Q: The target is an HPt domain-containing protein from Spirochaetota, possibly just one domain of it: MEELNIFDYDKLLENYYNEEKIINEVLMIFTNTVRSQLEELKVIMASEPIDIGKIRFIAHSIKGSAHNLTCMKLGDIAFDVQKACDEENTELIKQLLTVILPVFKETYEKIQRYLSI

The starting design is a 72-residue minibinder: QSEEEFIDKVVDLVLELEEENEDITKEEISELIIKLIKEYFERNNLDLEEFFELLPEVIKKLKKKRKKRKQQ

In silico complex, binder last:
């Protein structure tokens, strides 16, 4: 597993023209938002019936945000969730949601190293 | 109001504040830029991806205009 696929700080810094203080705020906003989105996904998955459309919307949002901030592994899993929603494959959706949680944890921990925590 | 117009307004406001307040810090400017973009996104119910796309464009244009100002 390539560590740069989890989070590529140097690429993010380059994309933001070396503005470290701005990146710190961006990363705090991102991690807080994705954590909240994943908690919402847990709630949706516990409901009957499962609202696949809402899962798709959230997965699309996580994908876009993660890819934009160089969190490619997290974004790729979110894209797989989005695709599983398009196929209405409920079993695959459930499986992928068990994978996305530890991937977010990995991503969060790597980001925290750069926030001097 | 287009995204380009919003970007130009933010950049022009920052440059005006820098001219009026020689003591303004880079930290204060960064906080202002993030605040203005957050307010824009809240008013327009925009996605966080769009927030993360706009912010580098504001920085880019600001640095370009600062360089031009120095050469004058």
């Amino acid at each position: 597993m390539e560590e740069l696929n989890i989070f590529d700080y140097d690429k993010l810094l380059e994309n933001y023209y070396n503005e470290e203080k701005i990146i710190n705020e961006v990363l705090m906003i991102f991690t807080n938002t994705v954590r909240s989105q994943l908690e919402e996904l847990k709630v949706i998955m516990a409901s009957e019936p499962i609202d696949i459309g809402k899962i798709r919307f959230i997965a699309h949002s996580i994908k876009g945000s993660a890819h934009n901030l160089t969190c490619m592994k997290l974004g790729d899993i979110a894209f797989d969730v989005q695709k599983a929603c398009d196929e209405e494959n409920t079993e695959l959706i459930k499986q992928l949601l068990t994978v996305i949680l530890p991937v977010f944890k990995e991503t969060y921990e790597k980001i925290q190293r750069y926030l001097s925590i | 109001q287009s995204e380009e117009e919003f970007i130009d307004k933010v950049v022009d406001l920052v440059l005006e504040l820098e001219e009026e307040n020689e003591d303004i810090t880079k930290e204060e400017i960064s906080e202002l830029i993030i605040k203005l973009i957050k307010e824009y996104f809240e008013r327009n119910n925009l996605d966080l991806e769009e927030f993360f796309e706009l912010l580098p464009e504001v920085i880019k244009k600001l640095k370009k205009k600062r360089k031009k100002r120095k050469q004058q």

Where is the site?

A: It is mostly helical. The target offers nonpolar I22, V26, I29, F30 and L69, the tyrosines Y16 and Y17, charged E19, K21 and E25, and a stretch including G64, S65 and N68. The binder faces it with helices 2 and 3. Every structure and outcome here is computed, not measured.

Q: True or false: D47K, in a binder loop, changes predicted binding very little from the start.

A: False; it deteriorates. D47 has no steady target contact, and lysine only grazes target H60, so the contacts don't explain the loss.

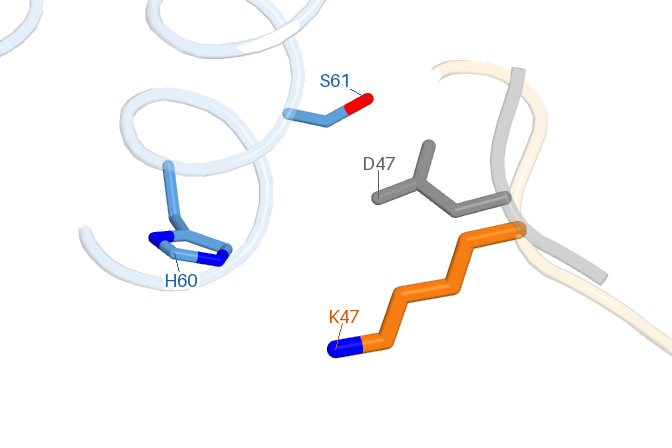
D47K is shown near target H60 and S61, with the old side chain gray, the new one orange and target residues blue. In every panel, a dashed line is a polar contact in that particular model; the discussion ignores those that don't recur across predictions.

Q: Is the L48A variant better, worse or the same?

A: Worse, by prediction. L48, on helix 3, rests against target T33, while alanine merely brushes T33, Q37, S61 and S65. It probably leaves space unfilled, despite new contacts made by binder F52 and L55.

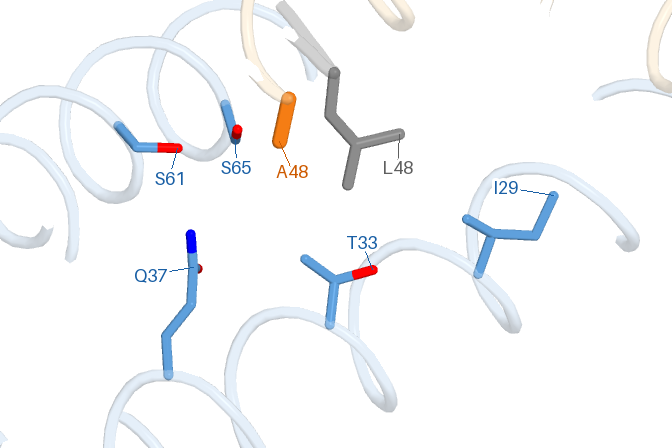
L48A is shown with target I29, T33, Q37, S61 and S65.

Q: E49A with F52A, both on helix 3: keep or toss?

A: Toss; predicted binding is far worse, with no reliable placement of the binder. Beforehand, E49 touches target G64, and F52 nestles among target V26, F30, S65, N68 and L69. Losing that ring is the likelier cause, though neither swap is isolated.

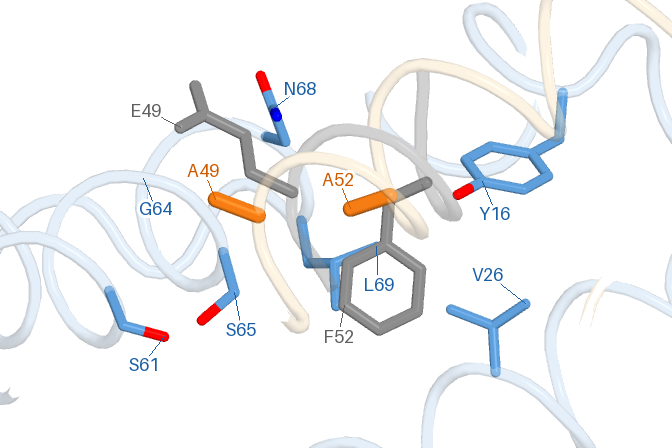
F52A and E49A are shown with target residues including V26, G64, N68 and L69.

Q: True or false: S30L, I34N and E49D together make little difference.

A: False; modelled binding deteriorates sharply, and no dependable pose emerges. In the starting design, S30 and I34 on helix 2 lie against target I22 and E25. Crowding at binder position 30, lost nonpolar packing at 34 or a shorter acid at 49 could each contribute.

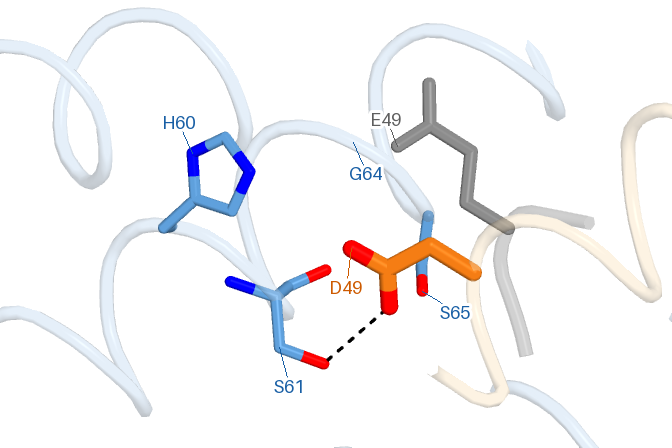
E49D is shown with target H60, S61, G64 and S65.

Q: Is P56Y, on helix 3, better, worse or the same?

A: It is predicted to be worse. Tyrosine leans on target Y16 just as proline does. Binder L48 gains target F30, but binder I59 loses target E19, so the bulky ring may shift the helix.

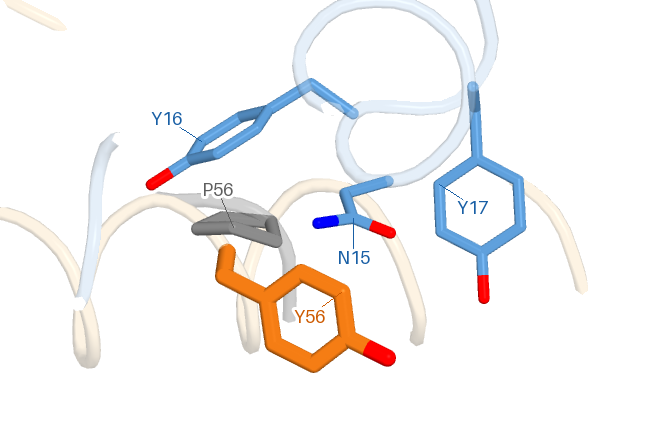
P56Y is shown with target N15, Y16 and Y17.

Q: E49D with K60R: keep or toss?

A: Toss; computed binding worsens. Both helix 3 swaps preserve charge and their respective contacts with target G64 and Y17, and D49 adds a backbone hydrogen bond to target N68. These contacts leave the decline unexplained.

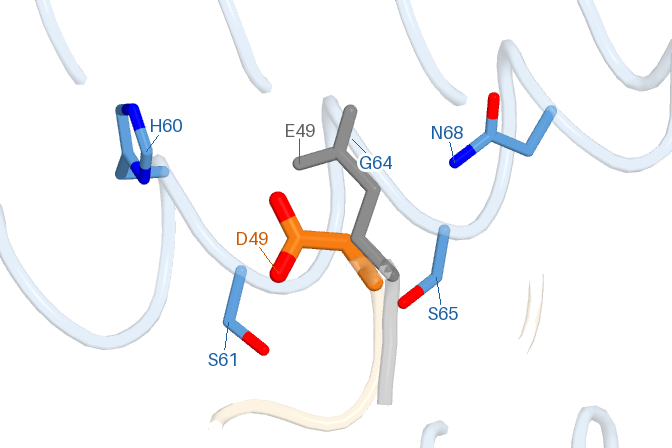
E49D is shown with target H60, S61, G64, S65 and N68.

Q: True or false: L55A changes predicted binding very little.

A: True, and it isn't adopted. Leucine on helix 3 touches target Y16 and I22; alanine reaches only Y16. Target K21 loses its salt bridge with binder E27 but gains contact with binder S30. Leucine's bulk seems dispensable here.

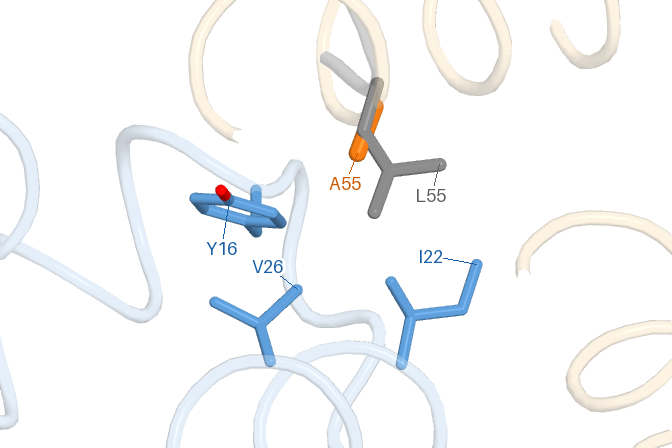
L55A is shown with target Y16, I22 and V26.

Q: Is I34H with K60R better, worse or the same?

A: Far worse in the prediction, with no trustworthy pose. The original residues contact target E25 and Y17, respectively. Histidine may be too polar to replace isoleucine, but K60R could share the blame.

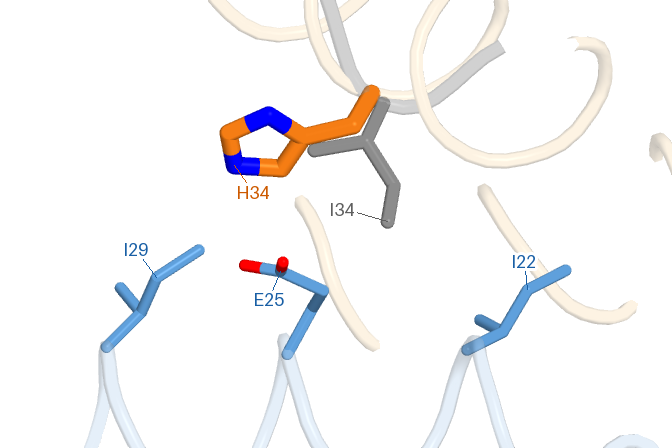
I34H, laid onto the earlier design's pose, is shown with target I22, E25 and I29.

Q: E49L alone: keep or toss?

A: Toss; expected binding worsens. Leucine meets target G64 as glutamate does, so the contacts offer no clear reason.

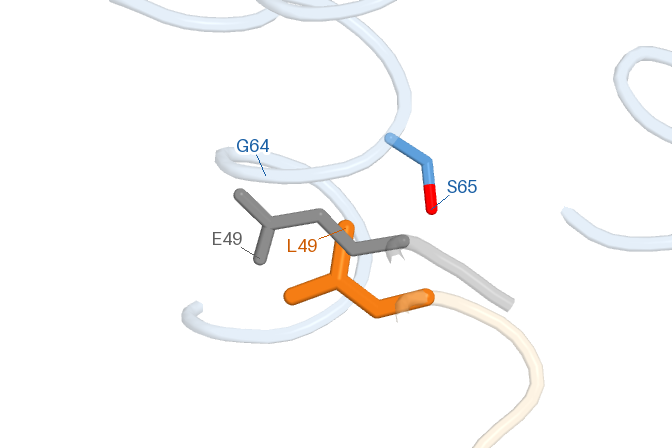
E49L is shown with target G64 and S65.

Q: True or false: combining S30A, K38F and F52Q changes little.

A: False; predicted binding deteriorates. A30 still touches target I22, but F38 on helix 2 loses lysine's contact with target I29. Q52 hydrogen-bonds to target N68 yet no longer reaches V26 or F30. Either loss of nonpolar packing could matter.

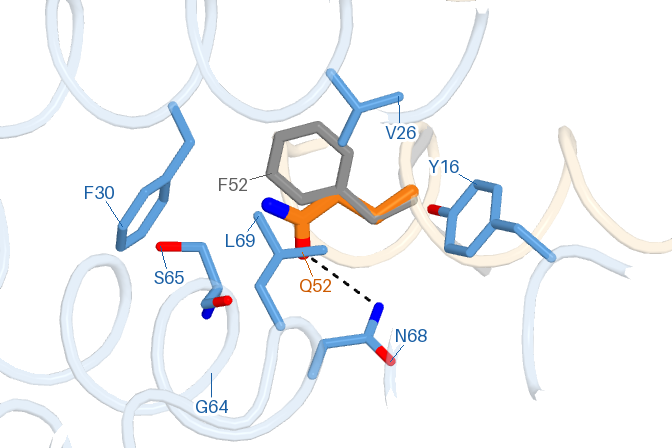
F52Q is shown with target residues including Y16, V26, F30 and N68.

Q: Is the variant with K26R, E27D and E31D better, worse or the same?

A: Better, by prediction, and it replaces the start as the best design so far. Helix 2 positions 26 and 31 previously lack steady contacts; now R26 forms a salt bridge with target E19, and D31 with target K21. D27 still touches K21 but gives up its own bridge. Charge pairing plausibly helps, though no single swap can be credited.

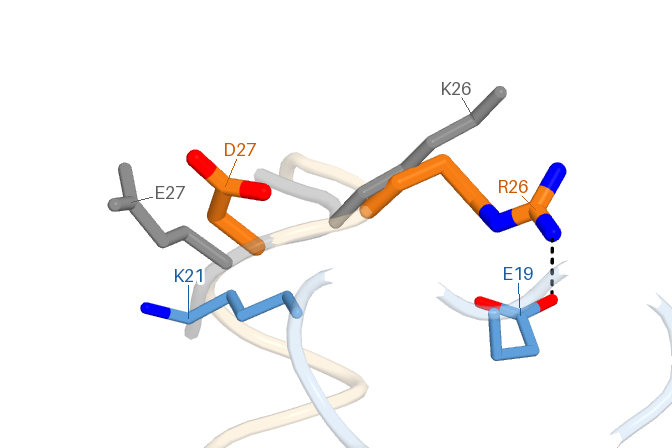
E27D and K26R are shown with target E19 and K21.

Q: L55I on top of that: keep or toss?

A: Keep; modelled binding improves. Isoleucine retains target Y16 and trades I22 for V26. Since alanine makes little difference here, the gain may come from isoleucine's branched shape more than its size.

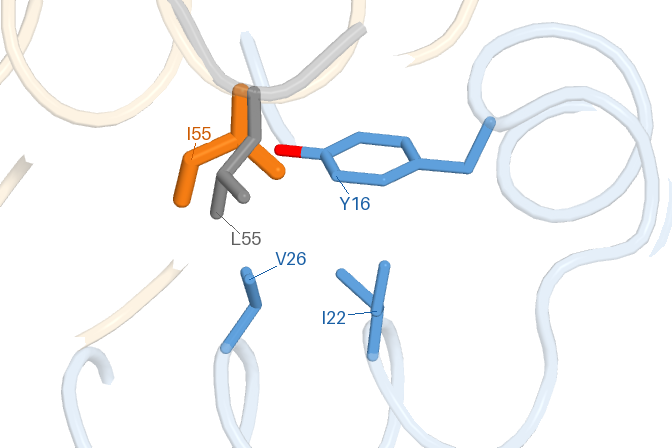
L55I is shown with target Y16, I22 and V26.

Q: True or false: against the best design so far, S30A changes predicted binding very little.

A: True, so serine stays. Alanine keeps target I22 and adds K21, suggesting that the serine hydroxyl contributes little.

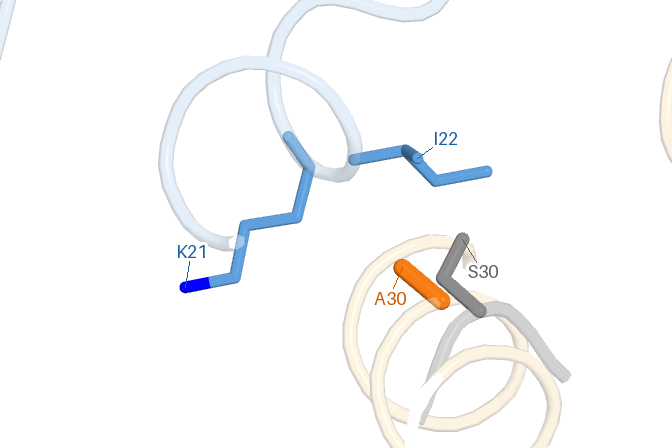
S30A is shown with target K21 and I22.

Q: Is L48S with E49A better, worse or the same?

A: About the same as computed, and neither is carried forward. Leucine's packing against target T33 and S65 gives way to serine's hydrogen bonds with Q37 and S65. A49 keeps target G64 and adds a backbone hydrogen bond to S65. Polar bonds may offset the lost packing, which the side chain in L48A cannot do.

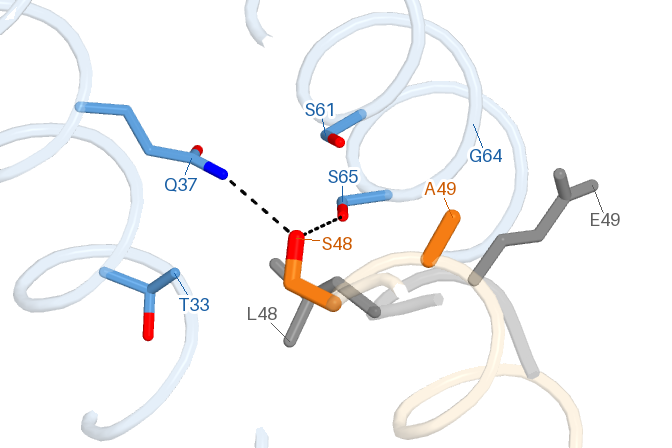
L48S and E49A are shown with target T33, Q37, S61, G64 and S65.

Q: I34L with P56Q: keep or toss?

A: Keep both; predicted binding improves. L34 reaches target I22 as well as E25. Q56 still lies against target Y16 and adds hydrogen bonds to Y16 and N68, which proline's side chain cannot make. Target E25 also gains a salt bridge with binder K38 and no longer sits close to the like-charged binder D31. Either swap could drive the gain.

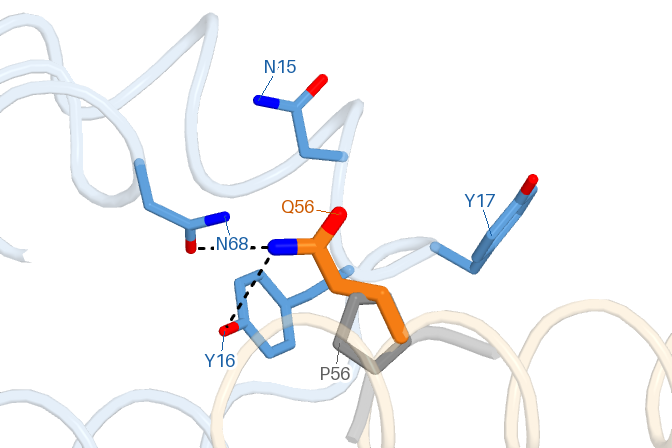
P56Q is shown with target N15, Y16, Y17 and N68.

Q: True or false: S30Q, E49Y and F52W together change little.

A: False; computed binding deteriorates greatly. Q30 adds hydrogen bonds to target E19 and the backbone of K21 and I22, but Y49 leaves target G64 and only skims N68. W52 gains target Y16 and N68 while losing F30 and S65, and binder Q56 loses its bond to N68. The larger side chains may disrupt the fit.

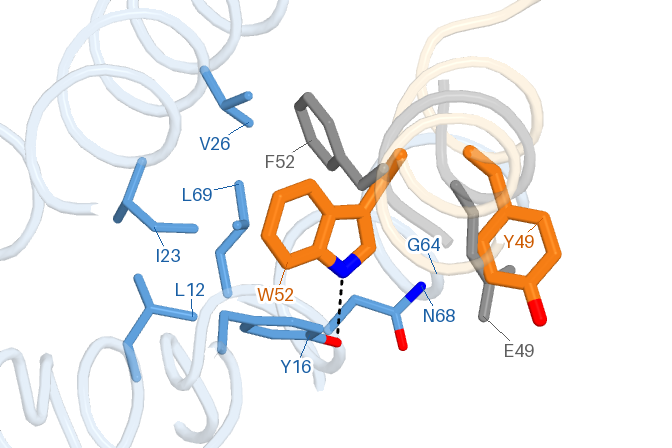
F52W and E49Y are shown with target residues including Y16, V26, G64 and N68.

Q: Is S30A with I59L better, worse or the same as the best design so far?

A: Better, as predicted binding goes, and both stay. A30 keeps serine's contacts with target K21 and I22. L59 on helix 3 adds target Y16 to Y17, E19 and I22, although binder K63 loses its salt bridge to E19. S30A alone changes little in an earlier design, so I59L is the likelier contributor.

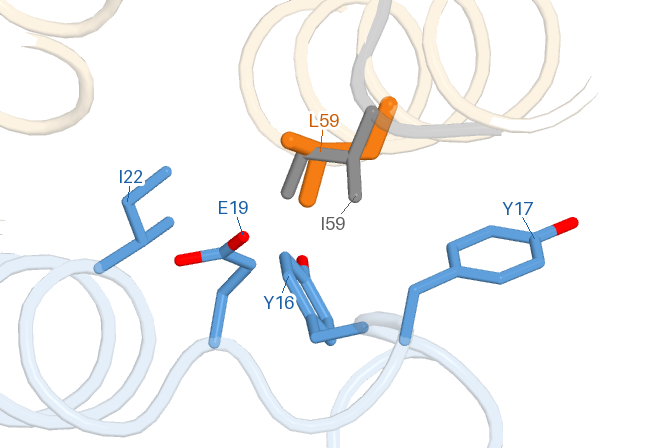
I59L is shown with target Y16, Y17, E19 and I22.

Q: Which design is best overall?

A: The one carrying K26R, E27D, S30A, E31D, I34L, L55I, P56Q and I59L. It is predicted to bind far better than the start, with a confidently modelled interface: QSEEEFIDKVVDLVLELEEENEDITRDEIADLILKLIKEYFERNNLDLEEFFELIQEVLKKLKKKRKKRKQQ

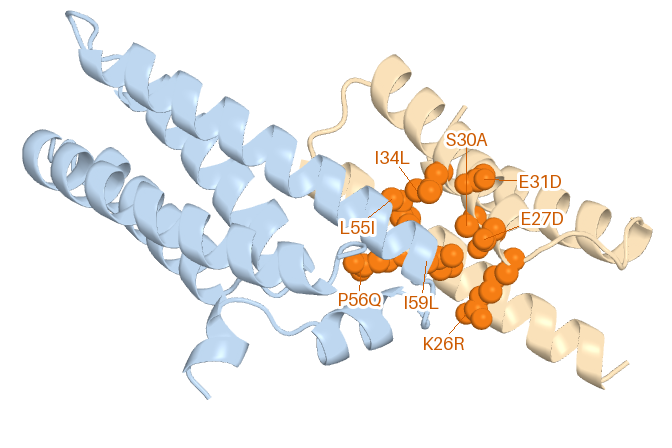
The final complex is shown with the target pale blue, the binder pale orange and side chains that differ from the start as orange spheres.

Q: What does this target want from a binder?

A: On binder helix 3, the predictions favor phenylalanine at 52 against target V26, F30 and L69, with isoleucine at 55, hydrogen-bonding glutamine at 56 and leucine at 59 gathered around target Y16. Leucine suits binder position 48, though serine is tolerated alongside E49A.

On helix 2, they favor a small residue at 30, an aliphatic one at 34, and complementary charges: binder R26 for target E19, binder D31 for target K21, and binder K38 for target E25.

They disfavor D47K, L48A, E49L and P56Y individually. Less certainly, because the evidence comes from combined swaps, they argue against replacing binder F52, enlarging position 30 or making position 34 polar.